The target is a MobA-like NTP transferase domain-containing protein.

Target sequence: MRLTGIVLAAGKSSRMGRDKLSIVMPDGRCLAAWTLEAALNSDLEKVICVVKPEDSLAWIPSIWLNAASYSRTPDPGTRLQIAVCTDYAYGMAMSLHCGILSAMAYRPEGVMIILADQPLLQAQDINRVAESLAANKLCDYAAATDGVGGKPPAAFREHMLGPLLSLSGDEGARKIMRNAKYAGTHVSLSDFSFWDADTETELERVLDYVNGIR

Starting binder sequence: MKARRFKFTEELWEEFEKFQAEYSEKHGVDPYDVMVLFAEFLLDAMEEGKSSVTLEEFKEFFERTPRF

A model of the two together, with the target as the first chain:
Amino acid sequence: MRLTGIVLAAGKSSRMGRDKLSIVMPDGRCLAAWTLEAALNSDLEKVICVVKPEDSLAWIPSIWLNAASYSRTPDPGTRLQIAVCTDYAYGMAMSLHCGILSAMAYRPEGVMIILADQPLLQAQDINRVAESLAANKLCDYAAATDGVGGKPPAAFREHMLGPLLSLSGDEGARKIMRNAKYAGTHVSLSDFSFWDADTETELERVLDYVNGIR
Amino acid sequence: MKARRFKFTEELWEEFEKFQAEYSEKHGVDPYDVMVLFAEFLLDAMEEGKSSVTLEEFKEFFERTPRF
């Protein structure tokens, strides 16, 4: 199934008062680069990374930036596209709209929505969600879950792009997945796949996991 | 308080889908090609700092853009 990934990296700063996407991980790379790597190593056909206009992109390894497209004109030879969202401050729905509208140029069979602040998400997790959608042809979407409803990473068939574009404000894909009108399938992931670093305690558990506590 | 935000509505999407289907059937054009131009129009509007657009504005953009 031809899926375009949308990595949402234009989000708000953490409650710790710092940019959580740029937190330096033990390998010297930024936290969000781990998530972007998972998307790039997955079976996704294209990856669109949605960023703030003021983002220096210093958190993205230069080898990936050198191979990326920055134009809205489709480039079939390029795996990564950087999409700037000027309206990101008005809510998550605006970042999602920028990603979806950019993805449409590649004529995808669906989109995979990925949050940039999940550093322990793996390419195999993204692939399991994609495979679940491909296997369940009557479902509108396939989503990861920790046992409490669907959450990103979540893959949506092309006919779901309209409903996603109708989201507003701080609404996210979870509003669509909570609507019984749409049929979804779920893929269980480990709790650590959803961990972010919004607080010092959350960051500490991520680092403990990475440093071999597992 | 700068209240400059783009508002995308279900009504605009429904109007677009009707136009897309009618135009594509009448002219034998792939409906997805019409959608790509609509996506381009919306991205332009957002970058220009507009708060909203209408289907009529899209139709004007669409008619002046050679592609078929």
């Amino acid at each position: 199934m031809r899926l375009t990934g949308i990595v949402l990296a234009a989000g708000k700063s953490s409650r710790m008062g710092r940019d959580k996407l740029s937190i330096v991980m033990p390998d010297g790379r930024c936290l969000a680069a781990w998530t972007l790597e998972a998307a790039l190593n997955s079976d996704l056909e294209k990856v669109i990374c949605v960023v703030k206009p003021e983002d220096s992109l210093a958190w993205i390894p230069s080898i990936w930036l050198n191979a990326a497209s920055y134009s809205r004109t489709p480039d079939p030879g390029t795996r990564l596209q950087i999409a700037v969202c000027t309206d990101y401050a008005y809510g998550m729905a605006m970042s999602l709209h920028c990603g979806i509208l950019s993805a449409m140029a590649y004529r995808p069979e669906g989109v995979m929505i990925i949050l940039a602040d999940q550093p322990l998400l793996q390419a195999q997790d993204i692939n399991r969600v994609a495979e679940s959608l491909a296997a369940n042809k009557l479902c509108d979407y396939a989503a990861a879950t920790d046992g409490v409803g669907g959450k990103p990473p979540a893959a949506f068939r092309e006919h779901m792009l309209g409903p996603l574009l109708s989201l507003s404000g701080d609404e996210g894909a979870r509003k669509i997945m909570r609507n019984a009108k749409y049929a979804g399938t779920h893929v269980s992931l480990s709790d650590f796949s959803f961990w972010d670093a919004d607080t010092e305690t959350e960051l500490e558990r991520v680092l403990d996991y990475v440093n071999g506590i597992r | 308080m700068k209240a400059r935000r783009f508002k995308f509505t279900e009504e605009l999407w429904e109007e677009f889908e009707k136009f897309q289907a009618e135009y594509s059937e009448k002219h034998g054009v792939d409906p997805y090609d019409v959608m790509v131009l609509f996506a381009e129009f919306l991205l332009d509007a957002m970058e220009e700092g507009k708060s909203s657009v209408t289907l009529e504005e899209f139709k004007e953009f669409f008619e002046r853009t050679p592609r078929f």

All structures and binding outcomes here are computed predictions, and none is measured in an assay.

What happens to target engagement with tryptophan in place of the binder's Tyr32 and asparagine in place of Glu40? Predicted engagement is far stronger. Tyr32 lies against the target's Met104, Arg107 and Glu158. Trp32 keeps these partners and adds Pro108, though it gives up a hydrogen bond to the Met104 backbone. Position 40 only grazes the target's Arg72 either way. The broader ring is a plausible cause, but the two effects cannot be separated. This candidate becomes the working design.

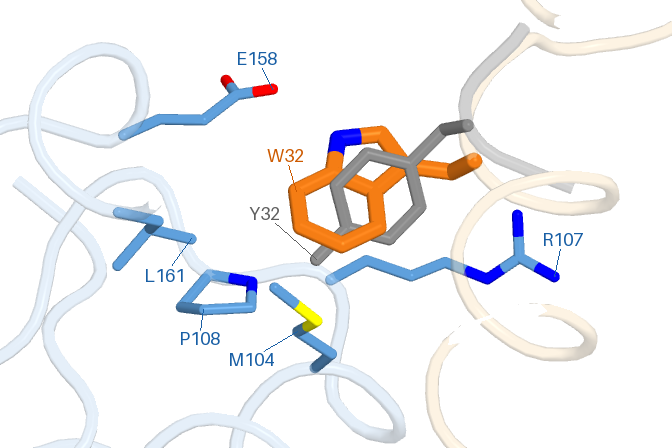
Tryptophan (orange) in place of Tyr32 (gray), with the target's Met104, Arg107, Pro108 and Glu158 (blue). In every panel, a dashed line is a polar contact in that particular model; the text counts only contacts that most of the models share.

Does binding rise with lysine in place of the binder's Met35? Yes, it is predicted to rise. On the second helix, methionine rests against the target's Met104, whereas lysine forms a salt bridge with the target's Glu158. Pairing opposite charges appears to be worth more here than the nonpolar contact. Lys35 is carried forward.

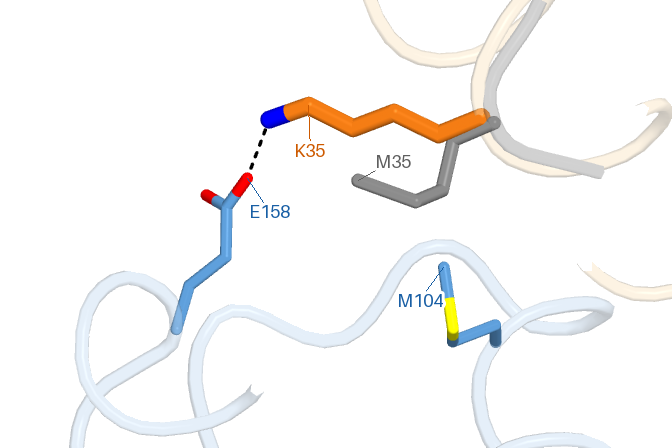
Lysine in place of Met35, with the target's Met104 and Glu158.

Is the binder better or worse with tryptophan in place of its Phe6 and isoleucine in place of Phe8? Better, by prediction. Both sit in a loop. Phe6 only brushes the target's Asp87 and Met94, while Trp6 packs against Met94 and His97 and hydrogen bonds to His97, something its ring NH makes possible. Ile8 keeps the target's Leu165, adds His97 and makes a backbone hydrogen bond to Ser166. Either substitution may help, and both join the working design.

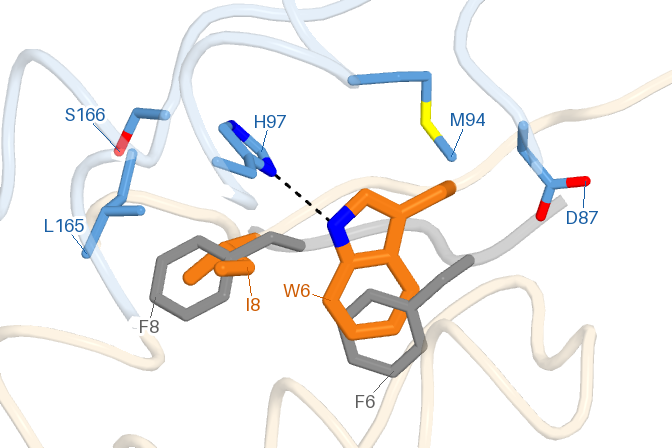
Tryptophan in place of Phe6 and isoleucine in place of Phe8, with the target's Met94, His97, Leu165 and Ser166.

How does engagement respond to isoleucine in place of both Tyr23 and Leu42 of the binder? It is predicted to weaken. Position 23 has no lasting target contact, and position 42 meets the target's Leu101 before and after. Elsewhere, the binder's Arg4 loses the target's Asp87 and Met94, and Trp6 loses its hydrogen bond. The local contacts do not explain these losses. Neither substitution is kept.

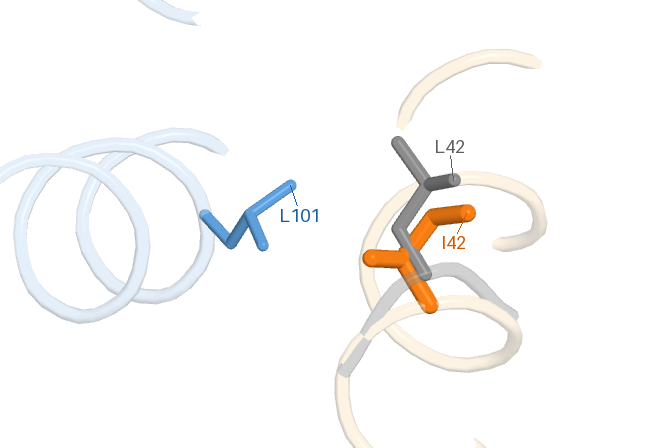
Isoleucine in place of Leu42, with the target's Leu101.

Does asparagine in place of the binder's His27 raise binding? No, modelled binding stays about flat. Neither residue at this first-helix position makes steady contact with the target, which probably explains the indifference. The working design keeps histidine.

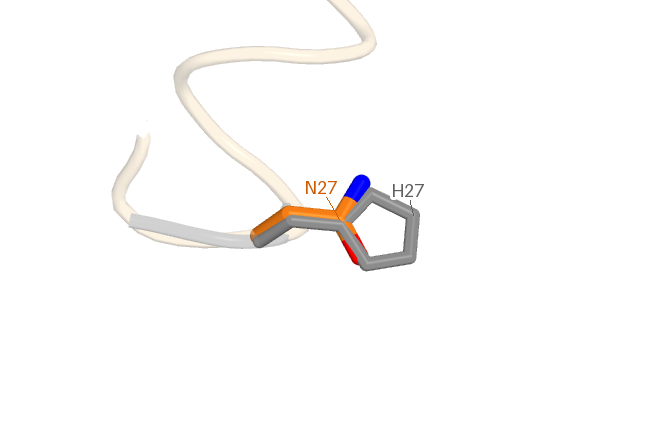
Asparagine in place of His27, with no target residue near enough to draw.

Would you expect a better or a worse binder with leucine in place of its Asn40? The prediction is a worse one. Both residues only skim the target's Arg72, and the binder's Arg4 loses contact with the target's Met94. The contacts offer little explanation, though a greasy side chain may be unwelcome where it finds so little to cover. Asn40 stays.

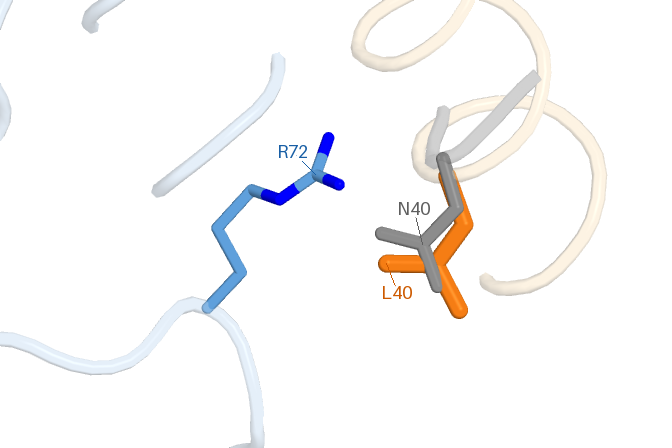
Leucine in place of Asn40, with the target's Arg72.

What follows for engagement from proline in place of the binder's Ile8 and isoleucine in place of Leu42? Computed engagement is weaker. Pro8 retains the target's His97 but loses Leu165 and the backbone hydrogen bond to Ser166, while position 42 still meets the target's Leu101. The binder's Glu10 gains packing on Ser166, but Arg4's packing and Trp6's hydrogen bond disappear. Proline's rigid backbone may distort the loop, although Ile42 has accompanied similar losses before. The candidate is dropped.

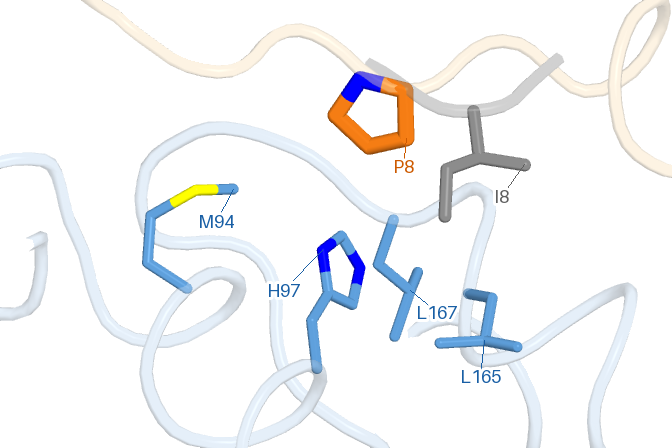
Proline in place of Ile8, with the target's Met94, His97 and Leu165.

Does binding increase with histidine in place of the binder's Trp32? No, it is predicted to fall. Tryptophan spans the target's Met104, Arg107, Pro108 and Glu158, but histidine reaches only Arg107, and the binder's Asp33 loses its salt bridge to that arginine. This lone substitution suggests that a small, polar ring cannot cover the patch. Trp32 remains.

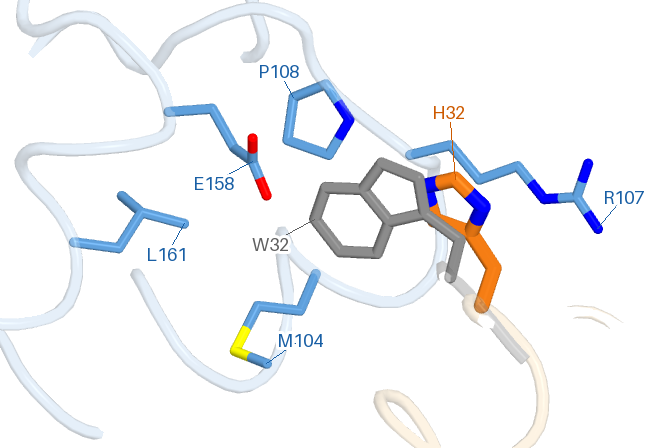
Histidine in place of Trp32, with the target's Met104, Arg107, Pro108 and Glu158.

How would you rate the binder with tyrosine in place of its Arg4 and isoleucine in place of Leu43? It is modelled as worse. Arg4 pairs its charge with the target's Asp87 and lies against Tyr90 and Met94, whereas uncharged Tyr4 moves to the target's Ser168 and Gly169. The binder's Arg5 takes over Asp87 and Tyr90, but Trp6's hydrogen bond and Met46's packing on the target's His97 are lost. Position 43 keeps the target's Arg72 and Leu101, so the rearranged loop seems the likelier cause. Neither substitution is adopted.

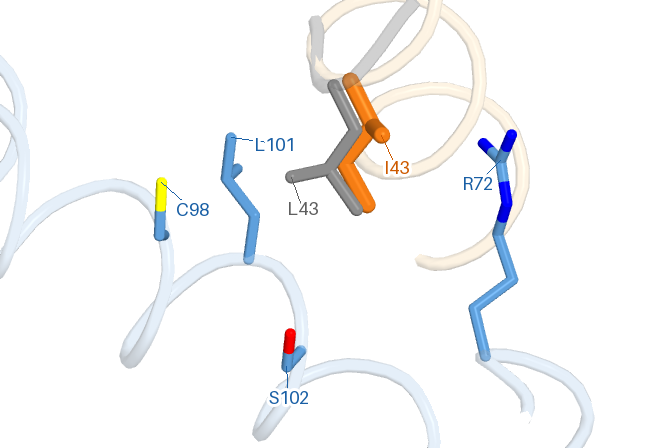
Isoleucine in place of Leu43, with the target's Arg72 and Leu101.

What becomes of engagement with tyrosine in place of the binder's Asp33 and leucine in place of Met46? It is expected to weaken. Tyr33 trades a salt bridge with the target's Arg107 for a glancing touch. Met46 rests on the target's Met94 and His97, while the shorter, branched leucine hardly reaches Asp87, Met94 and Leu101. Either loss could matter, and the working design is unchanged.

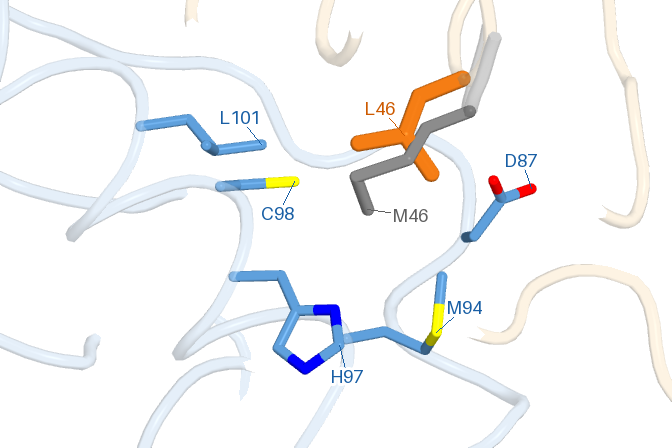
Leucine in place of Met46, with the target's Asp87, Met94, His97 and Leu101.

Does binding go up with glutamate in place of the binder's Trp32 and tryptophan in place of Asn40? No, predicted binding goes down. Glu32 packs only against the target's Arg107 and brings its negative charge near Glu158, where repulsion is likely. Trp40 settles on the target's Arg72, but the binder's Leu43 and Glu47 lose their hold on that arginine. New packing by the binder's Lys35 and Val36 apparently fails to compensate, and both substitutions are discarded.

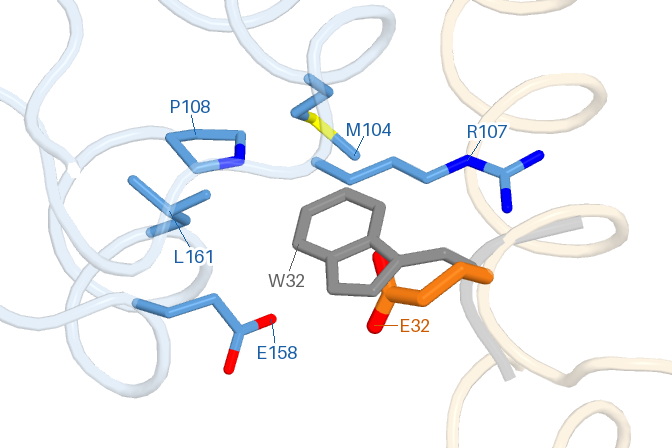
Glutamate in place of Trp32, with the target's Met104, Arg107, Pro108 and Glu158.

Does aspartate in place of the binder's Asn40 make it better or worse? Neither, as predicted binding stays comparable. Asp40 turns a faint contact with the target's Arg72 into a backbone hydrogen bond, and the binder's Val36 reaches the target's Arg107. However, the binder's Glu47 loses its salt bridge to Arg72, so the effects may cancel. Asn40 is retained.

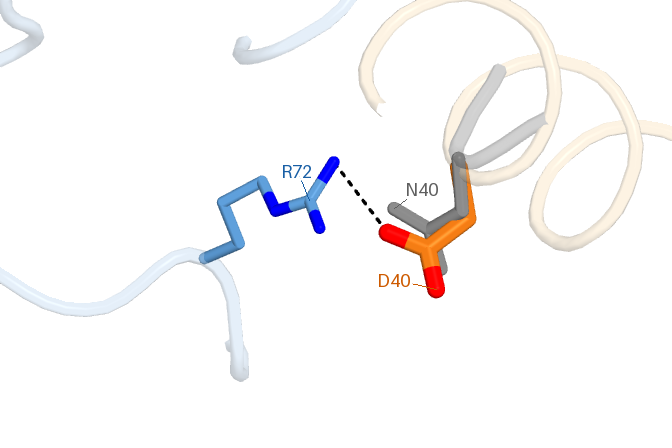
Aspartate in place of Asn40, with the target's Arg72.

Can you predict engagement with serine in place of the binder's Trp13 and glutamine in place of Trp32? It is computed to be far weaker. Trp13, on the first helix, covers the target's Met104, Gly162 and Leu165, while serine merely brushes Gly162 and Ser166. Gln32 holds only the target's Arg107. The binder's loop also loses the hydrogen bonds of Trp6 and Ile8. Removing two large nonpolar surfaces together probably accounts for the size of the drop. Both tryptophans stay.

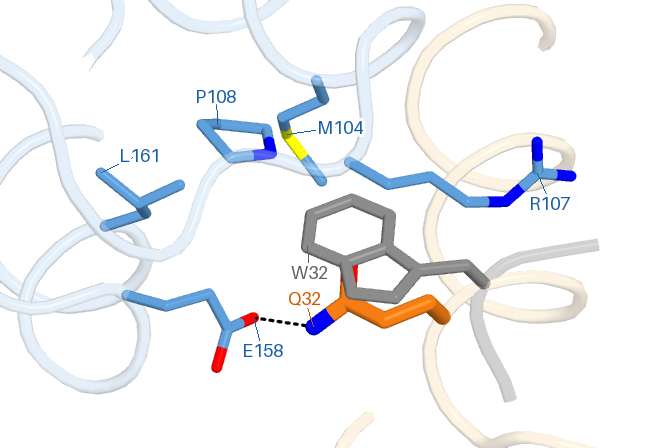
Glutamine in place of Trp32, with the target's Met104, Arg107, Pro108 and Glu158.

Will binding rise with tryptophan in place of both Asp33 and Asn40 of the binder? No, it falls in the prediction. Trp33 gives up the salt bridge to the target's Arg107 and finds no stable partner. Trp40 again leans on the target's Arg72 while the binder's Leu43 and Glu47 lose it. The lost charge pairs seem to outweigh new contacts from the binder's Trp32 and Lys35 to the target's Met104. The candidate is set aside.

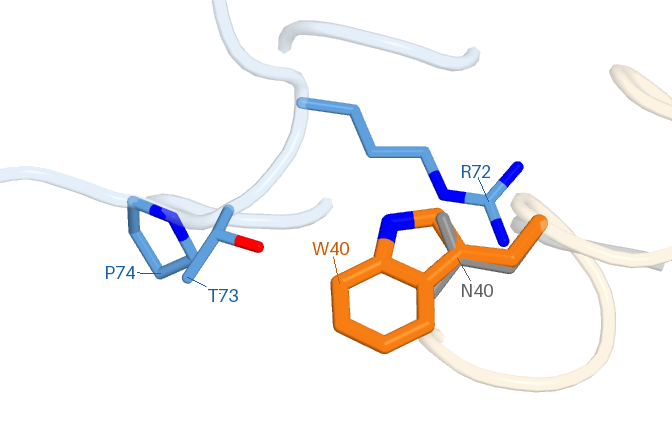
Tryptophan in place of Asn40, with the target's Arg72, Thr73 and Pro74.

Is this a better or a worse binder with lysine in place of its Ile8 and leucine in place of Asn40? Worse, as modelled. Lys8 loses isoleucine's contacts with the target's His97, Leu165 and Ser166, perhaps because a charge is costly to bury there. The binder's Arg5 replaces Arg4 at the target's Asp87 and Tyr90. Leu40 now packs against the target's Arg72, but it is unfavorable alone, so lysine cannot take all the blame. Neither is carried forward.

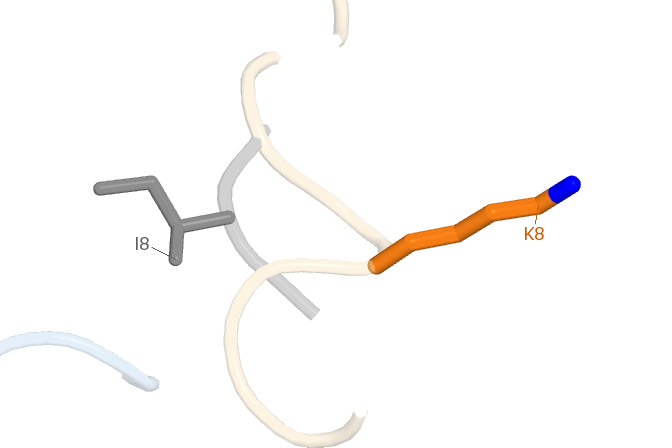
Lysine in place of Ile8, with the old binder laid onto the new pose and no target residue near enough to draw.

What does phenylalanine in place of the binder's Met46 do to engagement? It weakens predicted engagement. The ring meets the target's Leu101 instead of Met94 and His97, and the binder's Trp6 loses its hydrogen bond to His97. Methionine's slender, flexible chain may fit where neither a ring nor branched leucine does. Met46 stays.

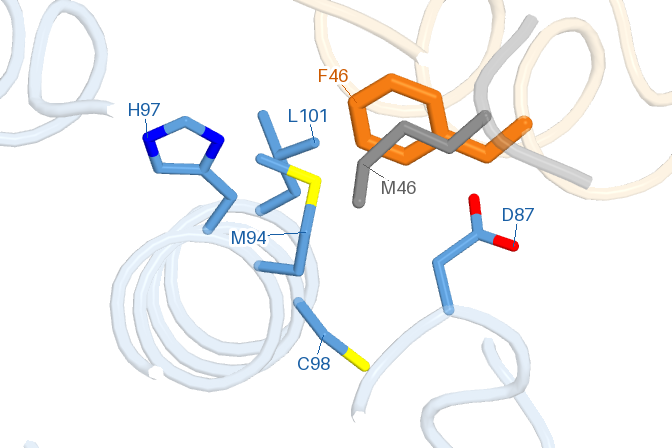
Phenylalanine in place of Met46, with the target's Met94, His97 and Leu101.

The best design overall is the third candidate, carrying Trp6, Ile8, Trp32, Lys35 and Asn40. It is predicted to bind far better than the starting design, with a confidently modelled interface.

Final binder sequence: MKARRWKITEELWEEFEKFQAEYSEKHGVDPWDVKVLFANFLLDAMEEGKSSVTLEEFKEFFERTPRF

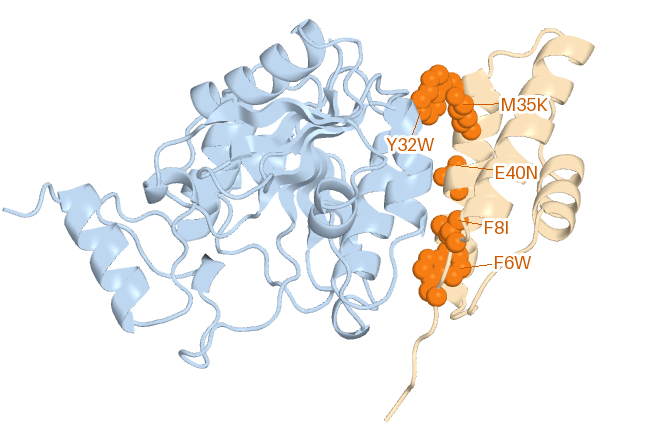
The whole final complex, with the target pale blue, the binder pale orange and the side chains that differ from the start as orange spheres.

The predictions favor large aromatic side chains around the target's Met104, with tryptophan at binder positions 13 and 32. In the binder's loop, they favor Arg4 beside the target's Asp87, a hydrogen-bonding tryptophan at position 6 against His97, and nonpolar isoleucine at position 8 against Leu165. Along the binder's second helix, Ala39, Leu42 and Leu43 cover the target's Leu101, while flexible Met46 reaches Met94 and His97.

Around this packing, they favor complementary charges: the binder's Asp30 and Asp33 for the target's Arg107, Lys35 for the target's Glu158, and Asp44 and Glu47 for the target's Arg72. Binder position 40 suits a small polar residue, either asparagine or aspartate.

In the binder, the predictions disfavor small or acidic residues at 32, bulky nonpolar ones at 40, and rings or branches at 46. Proline or lysine at 8, serine at 13, isoleucine at 42 or 43, and removal of the charge at 4 or 33 also look best avoided, though that evidence comes only from paired substitutions.